Substitutions in a minibinder against a putative viral DNA ligase

A lone tryptophan stands out in the target site, a largely helical surface where arginines and lysines mix with glutamates and hydrophobic side chains. The target is a putative NAD-dependent DNA ligase from an unclassified Derbicusvirus, possibly a single domain of it, and the binder is a 91-residue helical miniprotein. All structures here are computed, and every stated effect on binding comes from calculation rather than experiment.

Target sequence: MTTSKFDLKVHPDRVHRCEDNIAKLSKMIELKGPRSPEGLIRIRRKLMLIHSYIYYKVGASAISDDVWQRWAYDLVVLQDSFPHLCNIDYYDEAFVDWDGSTGMDLPYDDTIVAEAVKEYRMYTGQVLDVV

Starting binder sequence: MSEFDELKRLIVKLFKLLSSENPDPKKVKKTKEKIKKLLEKIAKEIKNKEIVKIAFDILDKLYNKNPKEQFDDLMEDVYLIEFDYEEKKNQ

The predicted pose of the binder on its target:
């Protein structure tokens, strides 16, 4: 589909891994208007922090590896495409040059831990063993 | 719990039901009905026409497509509606 109003892009070495993400995000952005890229960035940063904490710090899982990876590459595409929307005062420094390969070194502060407990209960019905 | 949190919870519940070996069709139907009712309530509060289209996409995925295969798209649609709702409250 070549009717997208936004020219989404990624670094050249990521293009083949992100082709599906680019097409899907182009469609979503067209439907949701100009403010949707910033909102998508905020949502994806939150989700990556939450589910990376659950996986890397607790050793549990609320989403599949495929879902995690798909959401991660969504964020990479969004940040590569809208660099002017990366300074939104929401974990900006944590995601500078973030390539979506791992969440191991993301900053799991008390706010993210609280959100992870809520999300884990929502996805699994269980209480997350916070570390 | 916000209406958006409940909507997310119901979508997760539907995914779990559909992912079981022997999904209970009565529970699946009841869960879809709860999602629809809550989404219709939320949609009355949505003023942005493009976001209303997302609400219709959720209904289409629930009733005309395979919601098990569409789980992450369903959750994304809810997150996007929630973001638009919260953004407008802060204007």
């Amino acid at each position: 589909m070549t009717t997208s109003k936004f020219d989404l892009k990624v670094h050249p070495d990521r293009v083949h891994r992100c082709e599906d993400n680019i097409a899907k995000l182009s469609k979503m952005i067209e439907l949701k208007g100009p403010r949707s890229p910033e909102g998508l960035i905020r949502i994806r940063r939150k989700l990556m922090l939450i589910h990376s904490y659950i996986y890397y710090k607790v050793g549990a899982s609320a989403i599949s590896d495929d879902v995690w990876q798909r959401w991660a590459y969504d964020l990479v595409v969004l940040q590569d495409s809208f660099p002017h929307l990366c300074n939104i005062d929401y974990y900006d420094e944590a995601f500078v040059d973030w390539d979506g390969s791992t969440g191991m070194d993301l900053p799991y502060d008390d706010t993210i831990v609280a959100e992870a407990v809520k999300e884990y209960r929502m996805y699994t019905g269980q209480v997350l063993d916070v570390v | 719990m916000s209406e958006f949190d409940e909507l997310k919870r119901l979508i997760v519940k539907l995914f779990k039901l559909l992912s079981s070996e022997n999904p209970d069709p009565k529970k699946v139907k009841k869960t879809k009905e709860k999602i629809k009712k809550l989404l219709e309530k939320i949609a009355k509060e949505i003023k942005n026409k493009e976001i209303v289209k997302i609400a219709f996409d959720i209904l289409d995925k629930l009733y005309n497509k395979n919601p098990k295969e569409q789980f992450d798209d369903l959750m994304e649609d809810v997150y996007l509606i929630e973001f638009d709702y919260e953004e407008k409250k802060n204007q």

In the starting model, binder helix 4 runs along the site, helix 1 lies by target Lys118, Met122 and Tyr123, and helix 3 reaches target Lys32. Each step makes one substitution in the current lead, initially the starting design, and is compared with that lead.

Step 1. E76R, in helix 4, ranks lower. Binder Glu76 rests against target Arg44 and forms a salt bridge with it, although it also lies near the like-charged target Asp74. With arginine here, the complex cannot be modelled with confidence, so the new contacts are unknown. A positive charge facing Arg44 is a plausible cause.

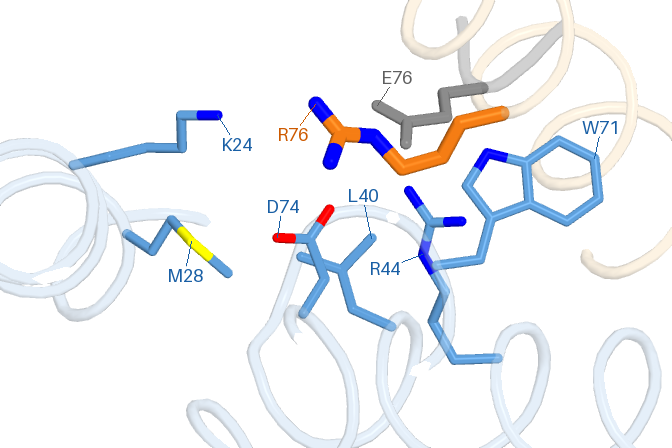
E76R near target Arg44 and Asp74, with the old side chain in gray, the new one in orange and target residues in blue. Only one of the repeated predictions is pictured each time, with dashes for its possible hydrogen bonds; the text counts only contacts that most of the models share.

Step 2. F71E, in helix 4, leaves predicted binding about unchanged. Binder Phe71 leans on target Tyr123, whereas the glutamate finds no consistent partner. This aromatic contact appears to contribute little, and the starting design remains the current lead.

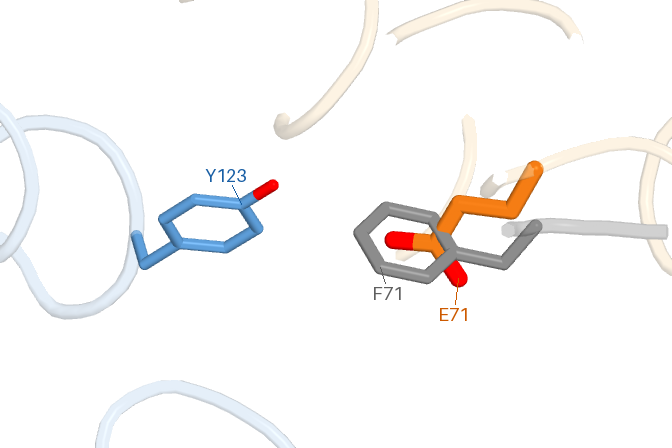
F71E beside target Tyr123.

Step 3. D72E, at the next position in helix 4, ranks about level with the current lead. Binder Asp72 touches target Arg70 and Trp71 and makes a salt bridge with the arginine. Glutamate preserves the bridge and trades Trp71 for target Val67, while binder Lys61 moves near the like-charged target Lys32. Either acid seems able to serve Arg70, and aspartate stays.

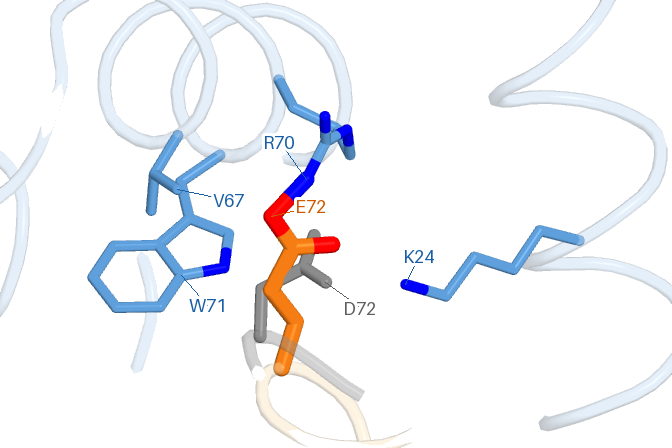
D72E with target Val67, Arg70 and Trp71.

Step 4. E76D is predicted to improve binding by a large margin. The shorter acid keeps the salt bridge with target Arg44, is no longer close to target Asp74, and settles against target Met28, Leu40 and Ile43. Binder Asp73 also gains a salt bridge with target Lys32. There are costs: binder Met75, Tyr79 and Leu80 each give up some packing, and binder Lys8 and Lys61 approach positive target residues. Keeping the attraction to Arg44 without the neighbouring repulsion probably outweighs these. E76D is carried forward into the current lead.

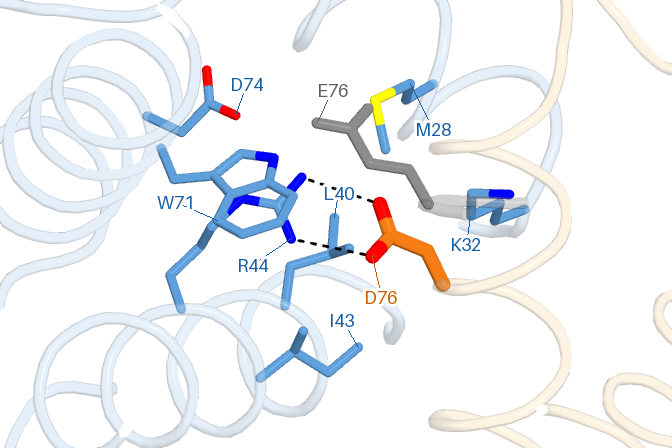
E76D among target Met28, Leu40, Ile43, Arg44 and Asp74.

Step 5. D76T ranks lower. Threonine still touches target Met28 and Arg44, but offers the arginine a neutral hydrogen bond in place of a salt bridge and no longer meets target Leu40 or Ile43. Elsewhere, binder Lys8 gains a salt bridge with target Glu119, while binder Val12 and Phe71 lose their packing. The result suggests that small size is not enough at position 76 and that the negative charge matters too.

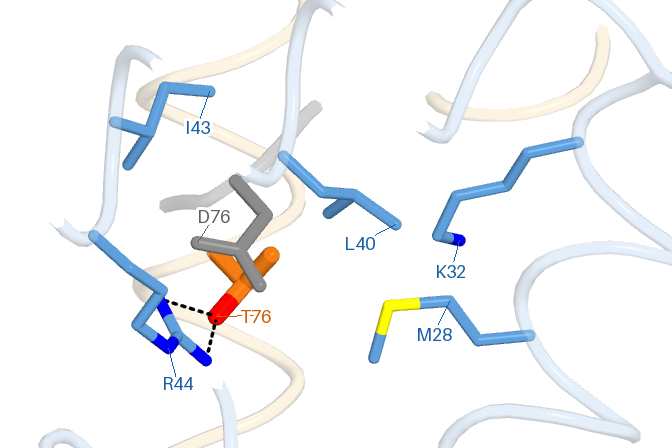
D76T with target Met28, Leu40, Ile43 and Arg44.

Step 6. L80D, one turn further along helix 4, is predicted to impair binding. Binder Leu80 fits against target Lys32, Gly39 and Ile43. Aspartate abandons these contacts for a salt bridge with target Arg35, and the binder shifts, bringing its Asp77 and Lys61 toward the same arginine and its Asp72 near target Asp74. Exposed ion pairs compete with water, and here they apparently cannot replace the hydrophobic fit of leucine.

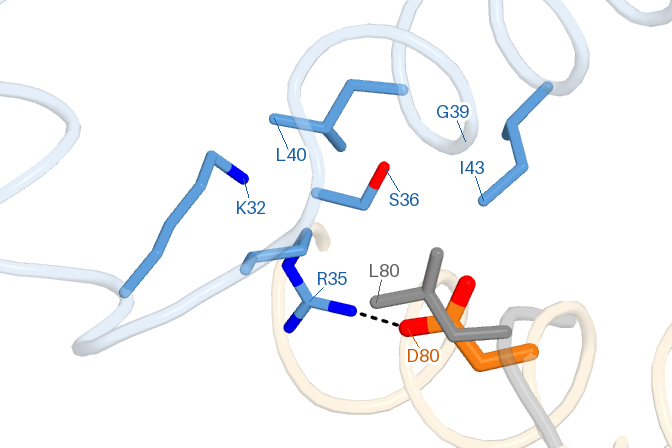
L80D amid target Lys32, Arg35, Gly39 and Ile43.

Step 7. K8F, in helix 1, ranks far lower. Binder Lys8 lies against target Met122 and near the like-charged target Lys46. Phenylalanine removes that repulsion and contacts target Glu119, Met122 and Tyr123, which looks favorable locally. However, the binder changes position, and its Val12 and Phe71 lose hold of target Met122 and Tyr123, respectively. The rigid ring may crowd an edge that accommodates flexible lysine, although the contacts do not fully explain so large a drop.

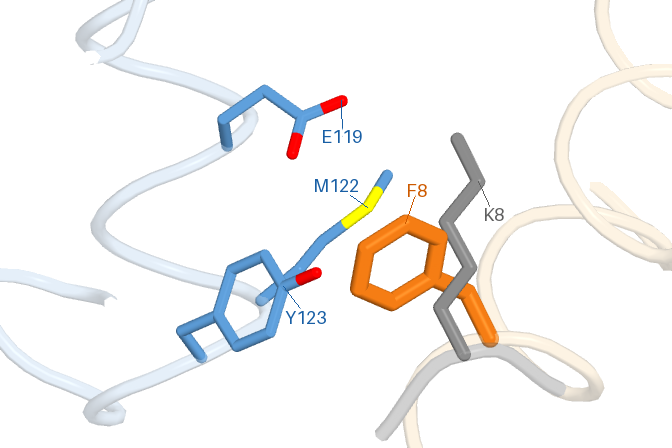
K8F with target Glu119, Met122 and Tyr123, the old binder superimposed on the new pose.

Step 8. With D5P, near the start of helix 1, the design ranks lower. Binder Asp5 forms a salt bridge with target Lys118, whereas proline makes no lasting contact. Binder Asp73 also switches from target Lys32 to Lys24. The missing bridge is a likely cause, but proline can also disturb a helix, and this step does not separate the two effects.

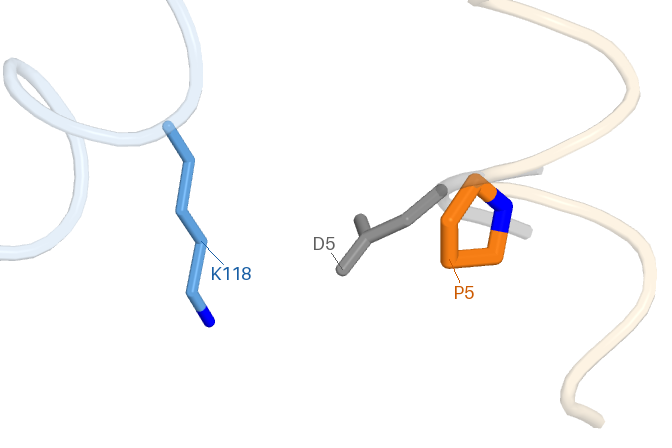
D5P next to target Lys118.

Step 9. F83W, in helix 4, is predicted to improve binding. Binder Phe83 lies against target Arg42 and Ile43, while the larger indole sits over target Glu38 and Gly39. Glycine has no side chain, so it leaves a flat patch of helix that a broad ring can cover. Nearby, binder Tyr79 regains target Leu47 and binder Leu80 adds target Ser36 and Leu40, although binder Asp76 loses some packing. A better fit along this stretch of helix 4 may explain the gain, and Trp83 joins the current lead.

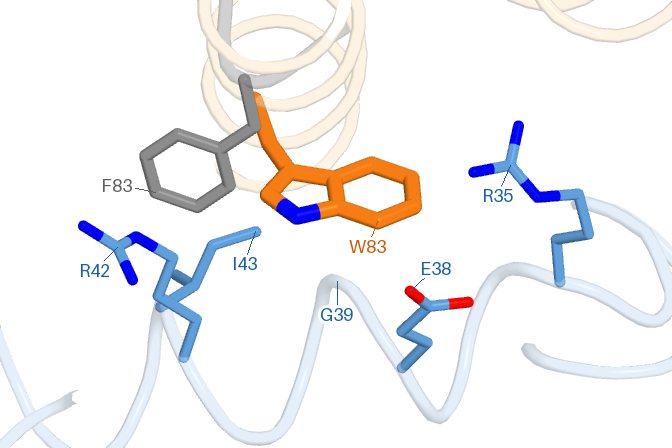
F83W with target Glu38, Gly39, Arg42 and Ile43.

Step 10. D72T ranks far lower. Threonine touches target Trp71 but cannot reproduce the salt bridge between binder Asp72 and target Arg70. The bridge from binder Asp73 to target Lys32 also disappears, though binder Asp57 pairs with that lysine instead. Since glutamate is tolerated at position 72, the loss of negative charge is the likeliest explanation.

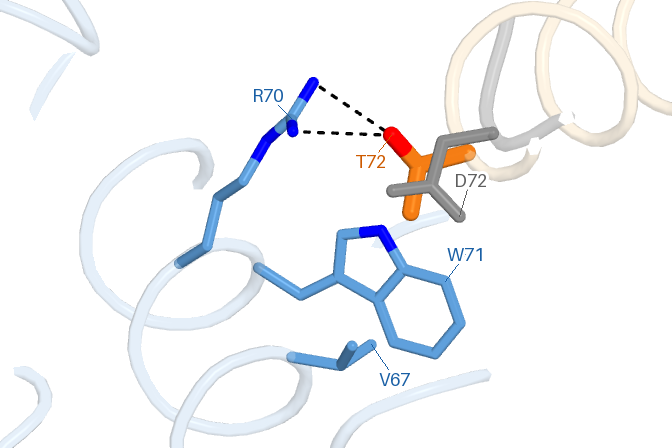
D72T beside target Val67, Arg70 and Trp71.

Step 11. I54E, in helix 3, is predicted to impair binding. Binder Ile54 rests on target Lys32, and glutamate converts that contact into a salt bridge. At the same time, binder Asp73 loses its own bridge to the lysine. The new acid thus seems merely to displace an existing partner, while sacrificing a branched hydrophobic group suited to the lysine's hydrocarbon stem.

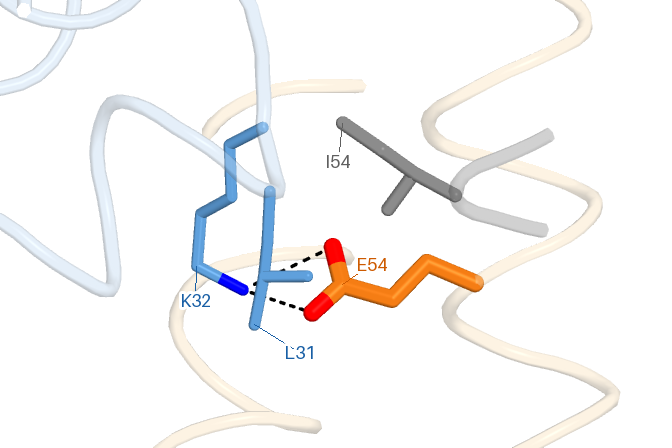
I54E with target Leu31 and Lys32, the old binder overlaid on the new pose.

Step 12. D72Q ranks far below the current lead. Like threonine, glutamine contacts target Trp71 and forms no salt bridge with target Arg70. Binder Asp73 again loses target Lys32, and binder Leu80 loses target Leu40. Glutamine closely resembles the tolerated glutamate in shape, which strengthens the inference that position 72 needs charge more than a particular length.

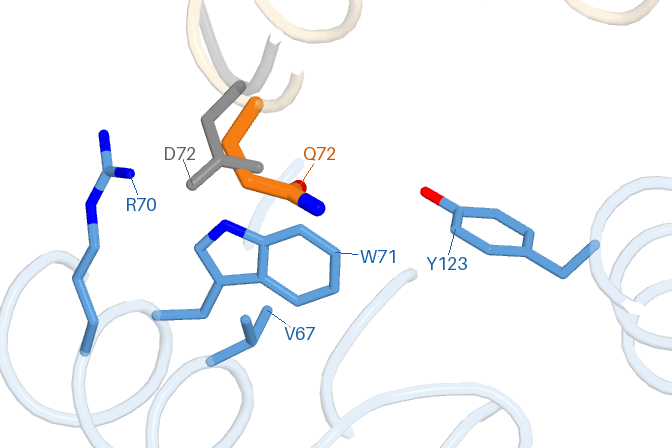
D72Q near target Val67, Arg70, Trp71 and Tyr123.

Step 13. F15N, in helix 1, is predicted to impair binding severely. Neither side chain makes regular contact with the target, yet the binder moves, and its Asp73 and Asp77 both lose salt bridges with target Lys32. Direct contacts cannot account for this. Binder Phe15 may support the packing of the binder's own helices, a role that a small polar asparagine would fill poorly.

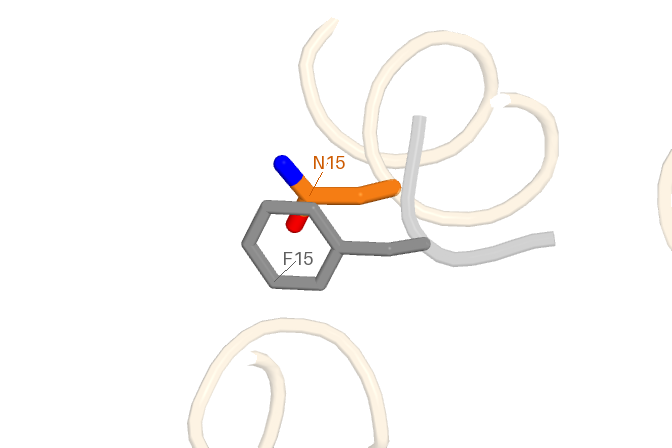
F15N, with no target residue near enough to be drawn.

Step 14. Y79R, in helix 4, ranks higher. Binder Tyr79 lies against target Ile43 and Leu47. Arginine retains both contacts and adds a salt bridge with target Glu119 and a hydrogen bond to target Tyr123. Its long stem can stand in for the ring while its charged tip reaches polar partners, a combination that evidently outweighs its closeness to the like-charged target Arg44. Arg79 is kept in the current lead.

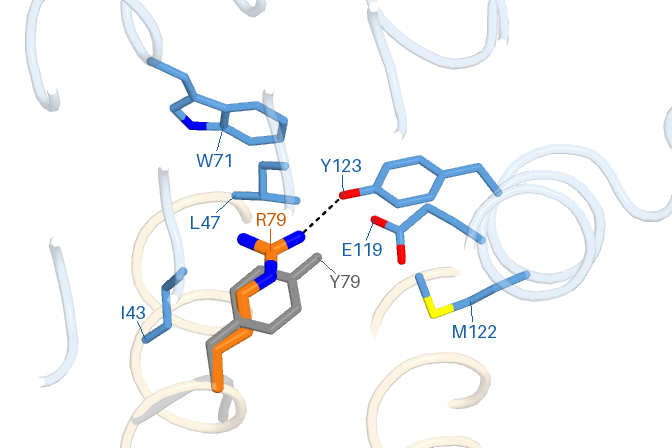
Y79R among target Ile43, Leu47, Glu119 and Tyr123.

Step 15. M75D, one turn earlier in helix 4, ranks far lower. In the current lead, binder Met75 nestles against target Met122 and Tyr123. Aspartate only grazes target Leu47, Trp71 and Tyr123. Binder Arg79 loses its hydrogen bond to Tyr123, and binder Lys53 loses one to the backbone of target Leu31. A short, charged side chain probably leaves this hydrophobic patch underfilled and has no positive partner to offset its partial burial.

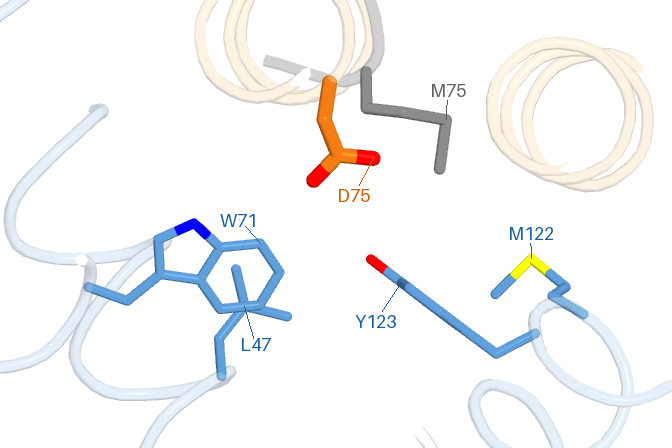
M75D with target Leu47, Trp71, Met122 and Tyr123.

Step 16. D76Y is predicted to impair binding greatly. Tyrosine removes the carboxylate through which binder Asp76 pairs with target Arg44, and the complex no longer yields a reliable model. Lost charge and added bulk may both contribute, consistent with aspartate ranking above every other residue tried here.

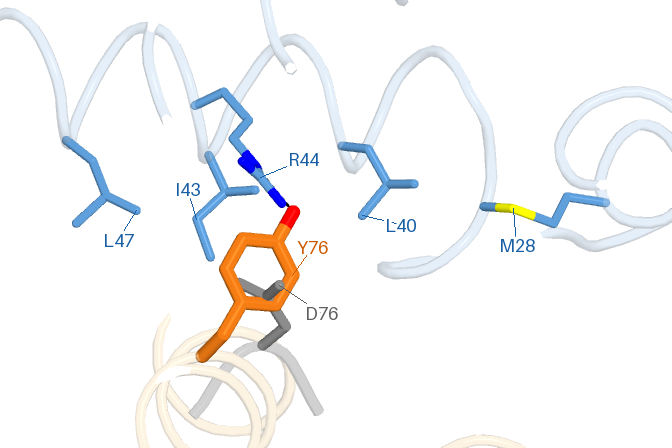
D76Y amid target Met28, Leu40, Ile43, Arg44 and Leu47.

The best design overall is the lead from step 14, which carries E76D/Y79R/F83W. It ranks far higher than the starting design, and its interface is predicted with confidence.

Final binder sequence: MSEFDELKRLIVKLFKLLSSENPDPKKVKKTKEKIKKLLEKIAKEIKNKEIVKIAFDILDKLYNKNPKEQFDDLMDDVRLIEWDYEEKKNQ

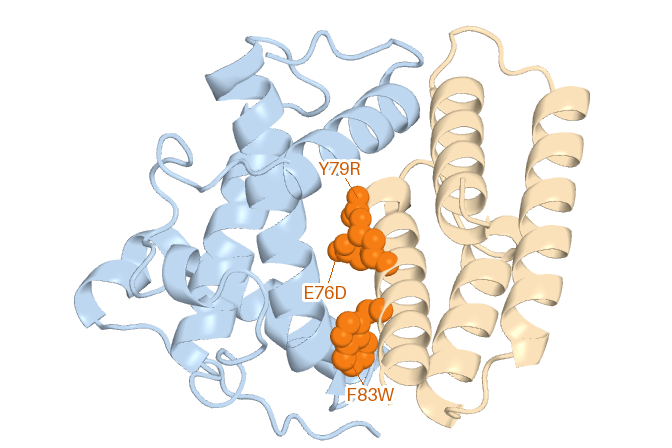
The whole final complex, with the target in pale blue, the binder in pale orange and the side chains that differ from the start as orange spheres.

For this target, the predictions favor an interface carried by binder helix 4, with acids facing the target's basic residues. Position 76 is best served by aspartate, which pairs with target Arg44 without crowding target Asp74. Position 72 needs an acid, of either length, for target Arg70. In the final model, binder Asp73 and Asp77 also pair with target Lys32 and binder Asp84 with target Arg35, though these positions are not tested directly.

Between the charges, the predictions favor hydrophobic cover: methionine at 75 against target Met122 and Tyr123, leucine at 80 against target Gly39, Leu40 and Ile43, and tryptophan at 83 over target Glu38 and Gly39. Arginine at 79 combines packing with a salt bridge to target Glu119. Outside helix 4, binder Asp5, Lys8, Phe15 and Ile54 are each preferred to the single alternative tried, while position 71 tolerates losing its ring.

The changes to avoid are neutral residues at 72, neutral, positive or bulky residues at 76, and acids at the packing positions 54, 75 and 80, even where they would form a new salt bridge. Proline at 5, phenylalanine at 8 and asparagine at 15 are also disfavored, the last showing that a residue need not touch the target to affect predicted binding.